The surface this antibody Fv covers is mostly helical. One target helix presents a run of hydrophobic and polar side chains, with parts of other helices and loops around it. The target is an HTH cro/C1-type domain-containing protein from Proteus.

Target sequence: MKNKKKKIDIKIGHFIRQRRLVLGLNGKDLAEKLNLSQQQISRYERGECSFSFYTLILFLKALDEDINNYIKCFDFESYLNN

Starting binder: VH: QVQLVQSGAEVKKPGSSVKVSCKASGGSFGNYYVSWVRQAPGQGLEWMGGIVLNSGTTNYAQKFQGRVTITADESTSTAYMELSSLRSEDTAVYYCARGEGPNFDLVFWGQGTLVTVSS VL: DIVMTQSPDSLAVSLGERATINCKSSQSITEGDDDYVYLAWYQQKPGQPPKLLIYWGSNRASGVPDRFSGSGSGTDFTLTISSLQAEDVAVYYCQQLYDIPWTFGQGTKVEIK

Modelled complex:
């Protein structure tokens, strides 16, 4: 289970990072929105931290992302088959 | 299925401006990001910039900063790219492309718009 | 800006044979994950817009045949066509999505020998 959880954390982190980039936010900007350190943002984006559902919601809100659109785009099937 | 339909070919004089449109059809404009990519004759692809539709946030390649303006009208599902102070080296096919899904990869491409800049 | 360099510039391959296209970035475009990299591959046939083939370095886009595969990490990446078909005649581009501007390689033309 740890290897599958790490893989999903990486996929989520990559999505978060790409949303941040297109919104013109650097890591410091996102850190300020979430009251986290820039180092913590980097760790989430690299998948080194697990996302609780609450934490994921906070990230999506900070990135002006619709949770419903995120769910439709995320490939849960790929996660389950690894 | 989303289709991106671009405005027709244009012939322009040096020093003028061109505005190319890109309209989504067959679906919604639904993705947050539209990129503009150009290709000079016989050359490769060059990313110019893009826009986040819901916020209006734009990103420009440094090469085009100050000459390019990217806008969007979500109510008409149309994005626009305006390039000013045209030079002969701006002769190219201009593509719009829409980032899709969690990857923001360029999944949907317009048919391209040839802009010819000649004296 | 991250420079993307492809090799070779052109490649002639017999039908059914293997085609290999290389792409090198001027800096790492990975974040410590060999399975997921900030690289996409596109196919552009004559007179057509580009078409997405591979995203995140190795994932095939919807409808892309199994003969296309992407691999690599760090700065060195490869697109492989395991058994070249006639419809694969095109120019192939890599693109990094690690940092804006999202730069492309110069392209590799693939032809039938």
């Amino acid at each position: 289970m740890k290897n599958k959880k790490k893989k999903i954390d990486i996929k989520i982190g990559h999505f978060i990072r790409q949303r941040r980039l297109v919104l013109g936010l650097n890591g410091k900007d996102l850190a300020e929105k979430l009251n986290l350190s820039q180092q913590q943002i980097s760790r989430y984006e690299r998948g080194e931290c697990s996302f609780s559902f609450y934490t994921l919601i906070l990230f999506l809100k900070a990135l002006d992302e619709d949770i419903n659109n995120y769910i439709k785009c995320f490939d849960f099937e790929s996660y389950l088959n690894n | 299925q989303v289709q991106l339909v671009q405005s027709g070919a244009e012939v322009k004089k040096p020093g003028s401006s061109v505005k190319v449109s890109c309209k989504a059809s067959g679906g919604s404009f639904g993705n947050y990001y539209v990129s503009w990519v150009r290709q000079a004759p016989g050359q490769g692809l060059e990313w110019m910039g893009g826009i986040v539709l819901n916020s209006g946030t734009t990103n420009y390649a440094q090469k085009f900063q100050g000459r390019v303006t990217i806008t969007a009208d979500e109510s008409t599902s149309t994005a626009y790219m305006e390039l000013s102070s045209l030079r002969s080296e701006d002769t190219a096919v201009y593509y719009c492309a829409r980032g899709e899904g969690p990857n923001f990869d360029l999944v949907f491409w317009g048919q391209g718009t040839l802009v010819t800049v000649s004296s | 800006d991250i420079v993307m360099t492809q090799s070779p510039d052109s490649l002639a391959v017999s039908l059914g044979e293997r085609a290999t296209i290389n792409c090198k970035s001027s800096q790492s475009i990975t974040e410590g994950d060999d399975d997921y990299v900030y690289l996409a591959w596109y196919q552009q046939k004559p007179g057509q817009p580009p078409k997405l083939l591979i995203y995140w370095g190795s994932n095939r886009a919807s409808g892309v045949p199994d003969r296309f595969s992407g691999s690599g990490s760090g700065t060195d990446f490869t697109l492989t066509i395991s058994s070249l078909q006639a419809e694969d005649v095109a120019v192939y581009y890599c693109q990094q999505l690690y940092d804006i501007p999202w730069t492309f390689g110069q392209g590799t033309k693939v032809e039938i020998k």

All structures and outcomes here come from a model that predicts and scores the interface, and none is confirmed by experiment. Binder residues carry the prefix VH or VL, and the rest belong to the target. Numbering runs sequentially along each chain rather than following an antibody scheme. Each design makes one swap in the current lead, initially the starting binder.

## VL I100Y

VL I100, in CDR-L3, rests against target L21. What happens when it becomes tyrosine? Predicted binding is reduced, and the swap is dropped. The ring reaches V22 as well as L21, so lost contact is no explanation; the compact isoleucine may simply fit better.

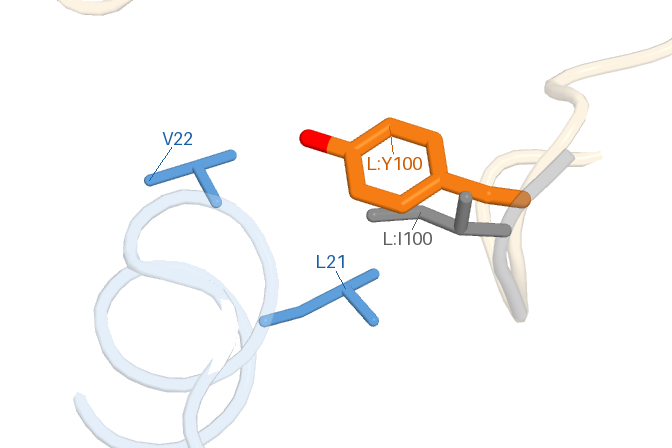
VL I100Y beside target L21 and V22, with the old side chain in gray, the new one in orange and target residues in blue. Only one of the repeated predictions is pictured each time, with dashes for its possible hydrogen bonds; the discussion ignores those that don't recur across predictions.

## VH N59A

VH N59, in CDR-H2, only grazes target L21 and V22. How does alanine fare there? It ranks worse, so asparagine stays. Alanine just brushes V22, and elsewhere VH V52 loses L23, VH E100 comes near the like-charged D75, and new packing forms on Y70 and C73. Either the shorter reach or this rearrangement could be responsible.

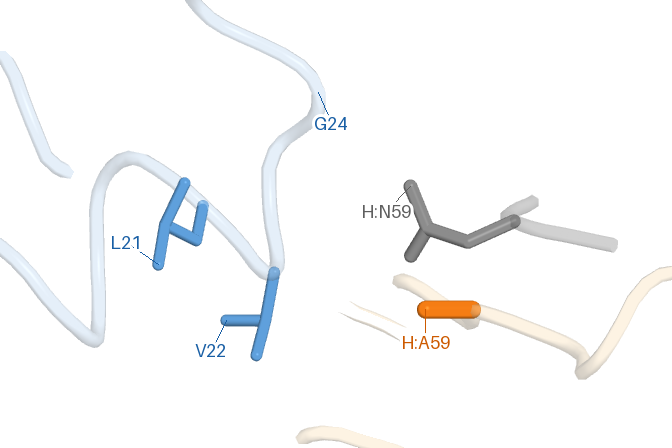
VH N59A with target L21, V22 and G24.

## VL Y98W

VL Y98, in CDR-L3, lies against target R17 and hydrogen-bonds to it through its own backbone. Does tryptophan make a difference? Predicted binding is essentially unchanged, and the current lead stands. Both interactions survive, while the pose shifts and VL E31 gains a salt bridge to R46 without evident net benefit.

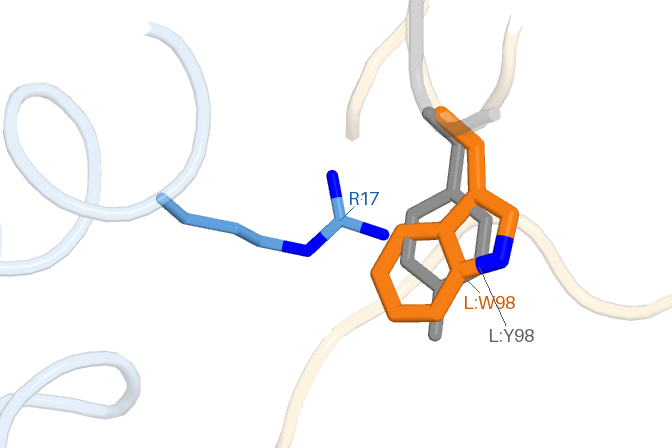
VL Y98W with target R17.

## VH N54I

What does isoleucine do in place of VH N54, a CDR-H2 residue in faint contact with target D64? The swap is predicted to be harmless, though it is not kept. Isoleucine finds no lasting contact, and there was probably little to lose at this stage.

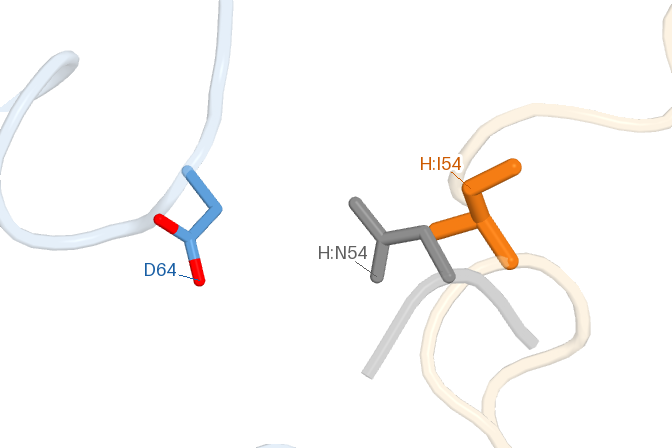
VH N54I with target D64.

## VL D35W

VL D35, in CDR-L1, has no consistent partner on the target. What comes of a large aromatic here? The design ranks about the same and is set aside. Tryptophan does reach target I10, but the contact may be too peripheral to matter.

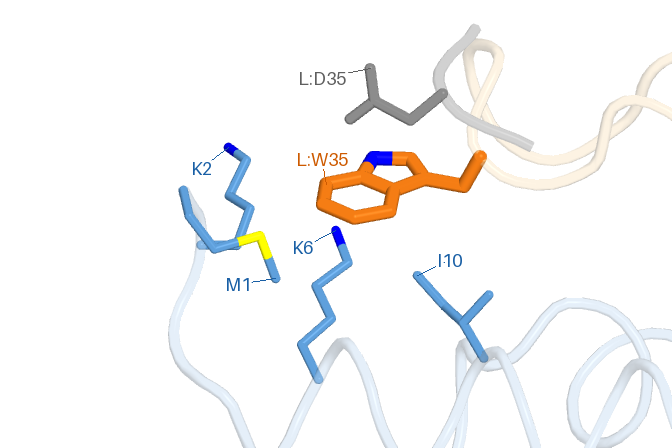
VL D35W with target M1, K2, K6 and I10, the old binder laid onto the new pose.

## VH Y32F

VH Y32, in CDR-H1, skims target N69. Does removing its hydroxyl matter? Predicted binding is about unchanged, and tyrosine remains. Phenylalanine makes no stable contact, suggesting that the touch on N69 contributes little.

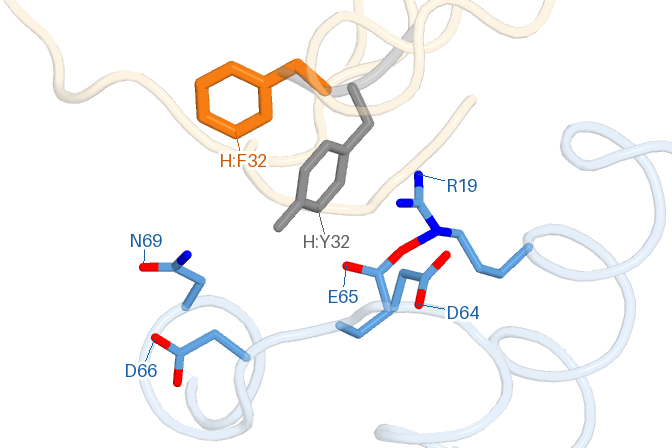
VH Y32F with target R19, D64, E65, D66 and N69.

## VL L97R

The backbone of VL L97, in CDR-L3, hydrogen-bonds to target Q18. How does arginine compare with leucine? The two rank roughly level, so the current lead holds. The bond persists, as one might expect when it does not involve the side chain, and VL Y36 picks up contact with R46.

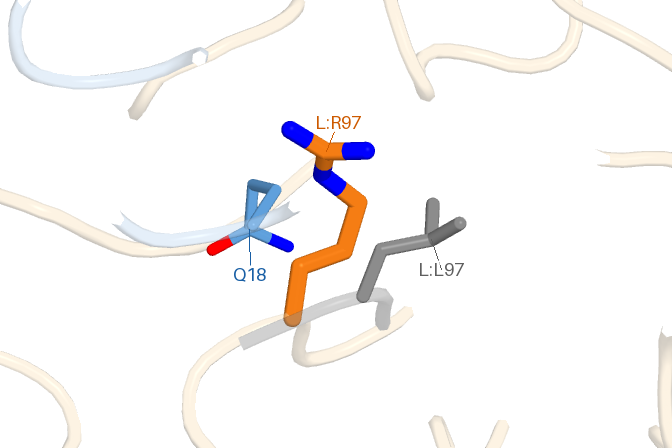
VL L97R with target Q18.

## VH Y33R

VH Y33, in CDR-H1, packs against target V22. What if arginine takes its place? Predicted binding is sharply reduced, and the swap is discarded. The model cannot place this binder with confidence, so there are no new contacts to interpret. A flexible, charged side chain is plausibly a poor substitute for a ring beside a hydrophobic valine.

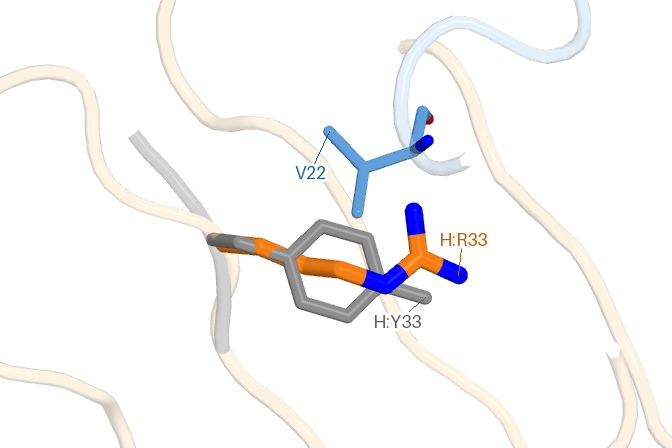
VH Y33R with target V22, the variant laid onto the earlier design's pose.

## VH Y33S

And what if VH Y33 gives up its place against V22 to a small, uncharged serine? This design ranks far worse, and tyrosine stays. Again no reliable pose emerges. Since two such different residues fare alike, losing the aromatic ring is the likely common cause.

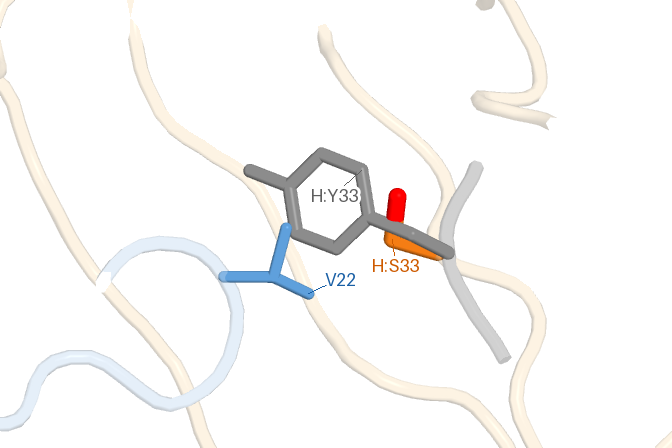
VH Y33S with target V22.

## VH N59S

Serine is shorter than asparagine but still polar. How does it do at VH N59, on the fringe of target L21 and V22? It is inferior by the score and is not adopted. The faint contacts remain, while VL Y38 loses its packing on R17. Taken with alanine, this hints that asparagine's length or amide group matters.

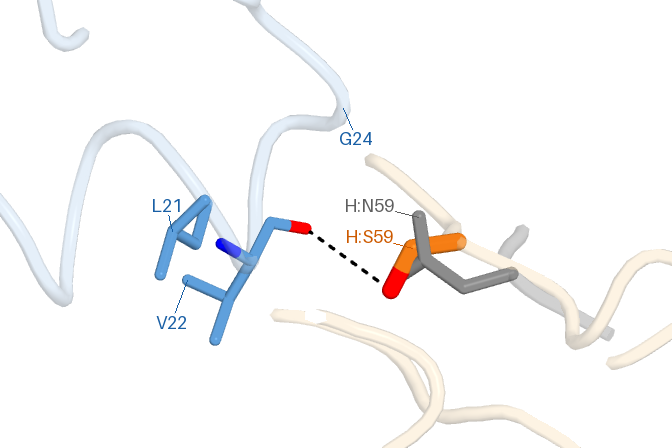
VH N59S with target L21, V22 and G24.

## VL Y36N

VL Y36, in CDR-L1, leans on target I10 and H14. What follows from trading its ring for a small amide? Predicted binding is improved, and this design becomes the current lead. Asparagine gives up the old packing, hydrogen-bonds to H14 and lies against R46. Histidine can donate or accept a hydrogen bond, so a well-placed polar partner may suit it better than the bulky ring.

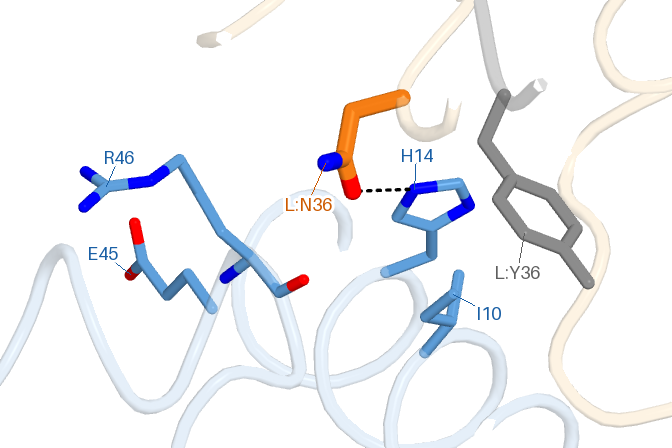
VL Y36N with target I10, H14, E45 and R46, the old binder laid onto the new pose.

## VL Y98F

VL Y98 still meets target R17 through packing and a backbone hydrogen bond. What is the effect of phenylalanine? The swap is predicted to be harmful and is left behind. The R17 contacts hold, but VL N36 loses its bond to H14, while VH N103 forms bonds to H14 and Q18. That exchange may be unfavorable, although the contacts do not show why removing a hydroxyl brings it about.

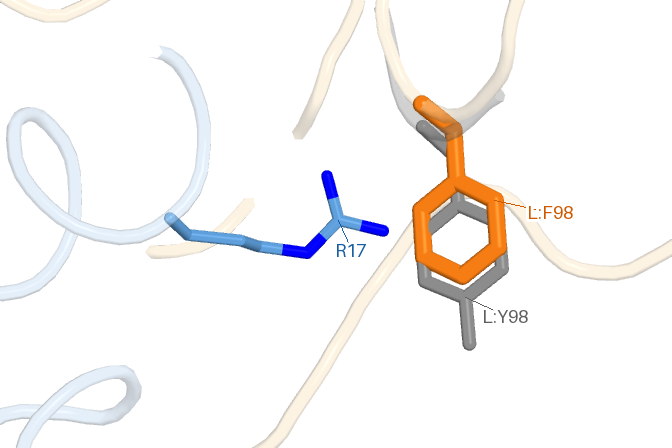
VL Y98F with target R17.

## VH G101S

VH G101, in CDR-H3, is only just within reach of target F15 and C73. What does adding a serine side chain do? It is expected to enhance affinity, and it joins VL Y36N in the current lead. Serine settles against C73, and VL N36 gains contact with I10. The small side chain probably fills spare room, and it may also steady the loop.

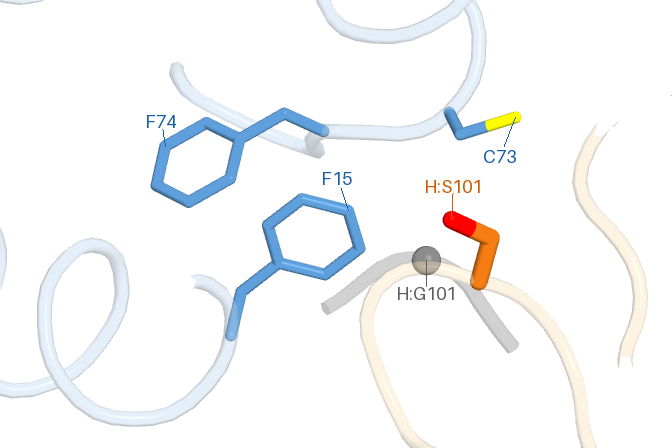
VH G101S with target F15, C73 and F74.

## VH Y33W

How does a larger aromatic fare where VH Y33 meets target V22? Tryptophan ranks worse, so tyrosine is retained. The new ring still covers V22, but VL N36 leaves I10 and H14 to bond with the backbone of R46, and VL D35 moves against I10. The extra bulk seems to disturb the fit across the interface.

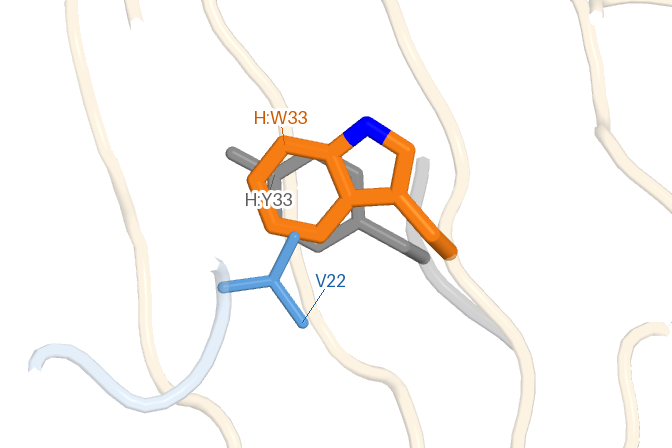
VH Y33W with target V22.

## VH N59G

In the current lead, VH N59 now packs against target V22 and hydrogen-bonds to its backbone. What happens with glycine? The swap is expected to reduce affinity greatly and is rejected. Glycine has no steady contact, and VH N54 loses its bond to R19, VL W102 comes off L21, and VL N36 shifts from I10 toward R46. Asparagine appears to help seat the whole binder, consistent with all three smaller replacements ranking worse.

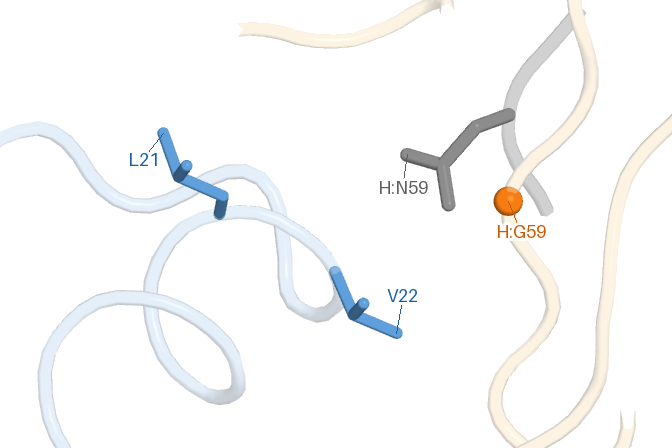
VH N59G with target L21 and V22.

## What this target wants

The best design overall combines VL Y36N and VH G101S. It ranks far better than the start, and its predicted interface is moderately confident.

Final binder: VH: QVQLVQSGAEVKKPGSSVKVSCKASGGSFGNYYVSWVRQAPGQGLEWMGGIVLNSGTTNYAQKFQGRVTITADESTSTAYMELSSLRSEDTAVYYCARGESPNFDLVFWGQGTLVTVSS VL: DIVMTQSPDSLAVSLGERATINCKSSQSITEGDDDNVYLAWYQQKPGQPPKLLIYWGSNRASGVPDRFSGSGSGTDFTLTISSLQAEDVAVYYCQQLYDIPWTFGQGTKVEIK

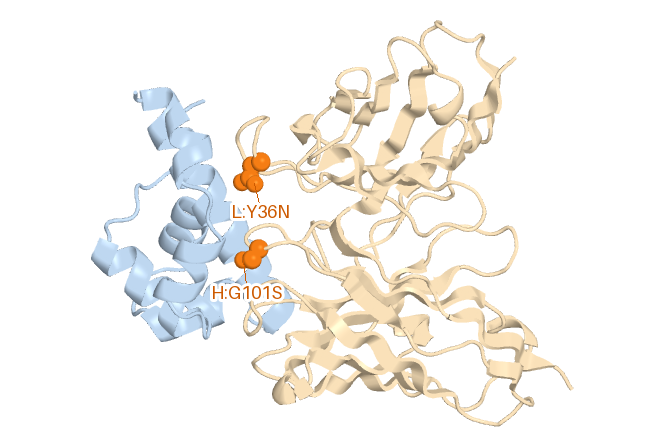
The whole final complex, with the target in pale blue, the binder in pale orange and the side chains of VL N36 and VH S101 as orange spheres.

The predictions favor a snug, largely hydrophobic cover over target L21, V22 and L23. Here they prefer tyrosine at VH 33, isoleucine at VL 100, and asparagine at VH 59, where it can reach the backbone of V22. VH V52, T57 and F104 and VL W102 complete this cover, though none was varied.

Further along the helix, they favor a small hydrogen-bonding residue at VL 36 facing target H14, alongside the untested rings of VL Y38 and VL W56. Target R17 and Q18 bond to the backbone of VL 98 and VL 97 respectively. At VH 101, serine against C73 is preferred to glycine.

The swaps to avoid, by these predictions, are removing or enlarging the ring at VH 33, shortening VH N59, and placing tyrosine at VL 100 or phenylalanine at VL 98. Extra contact alone is not enough: none of the swaps to a larger aromatic improves predicted binding, and both gains come from small polar side chains.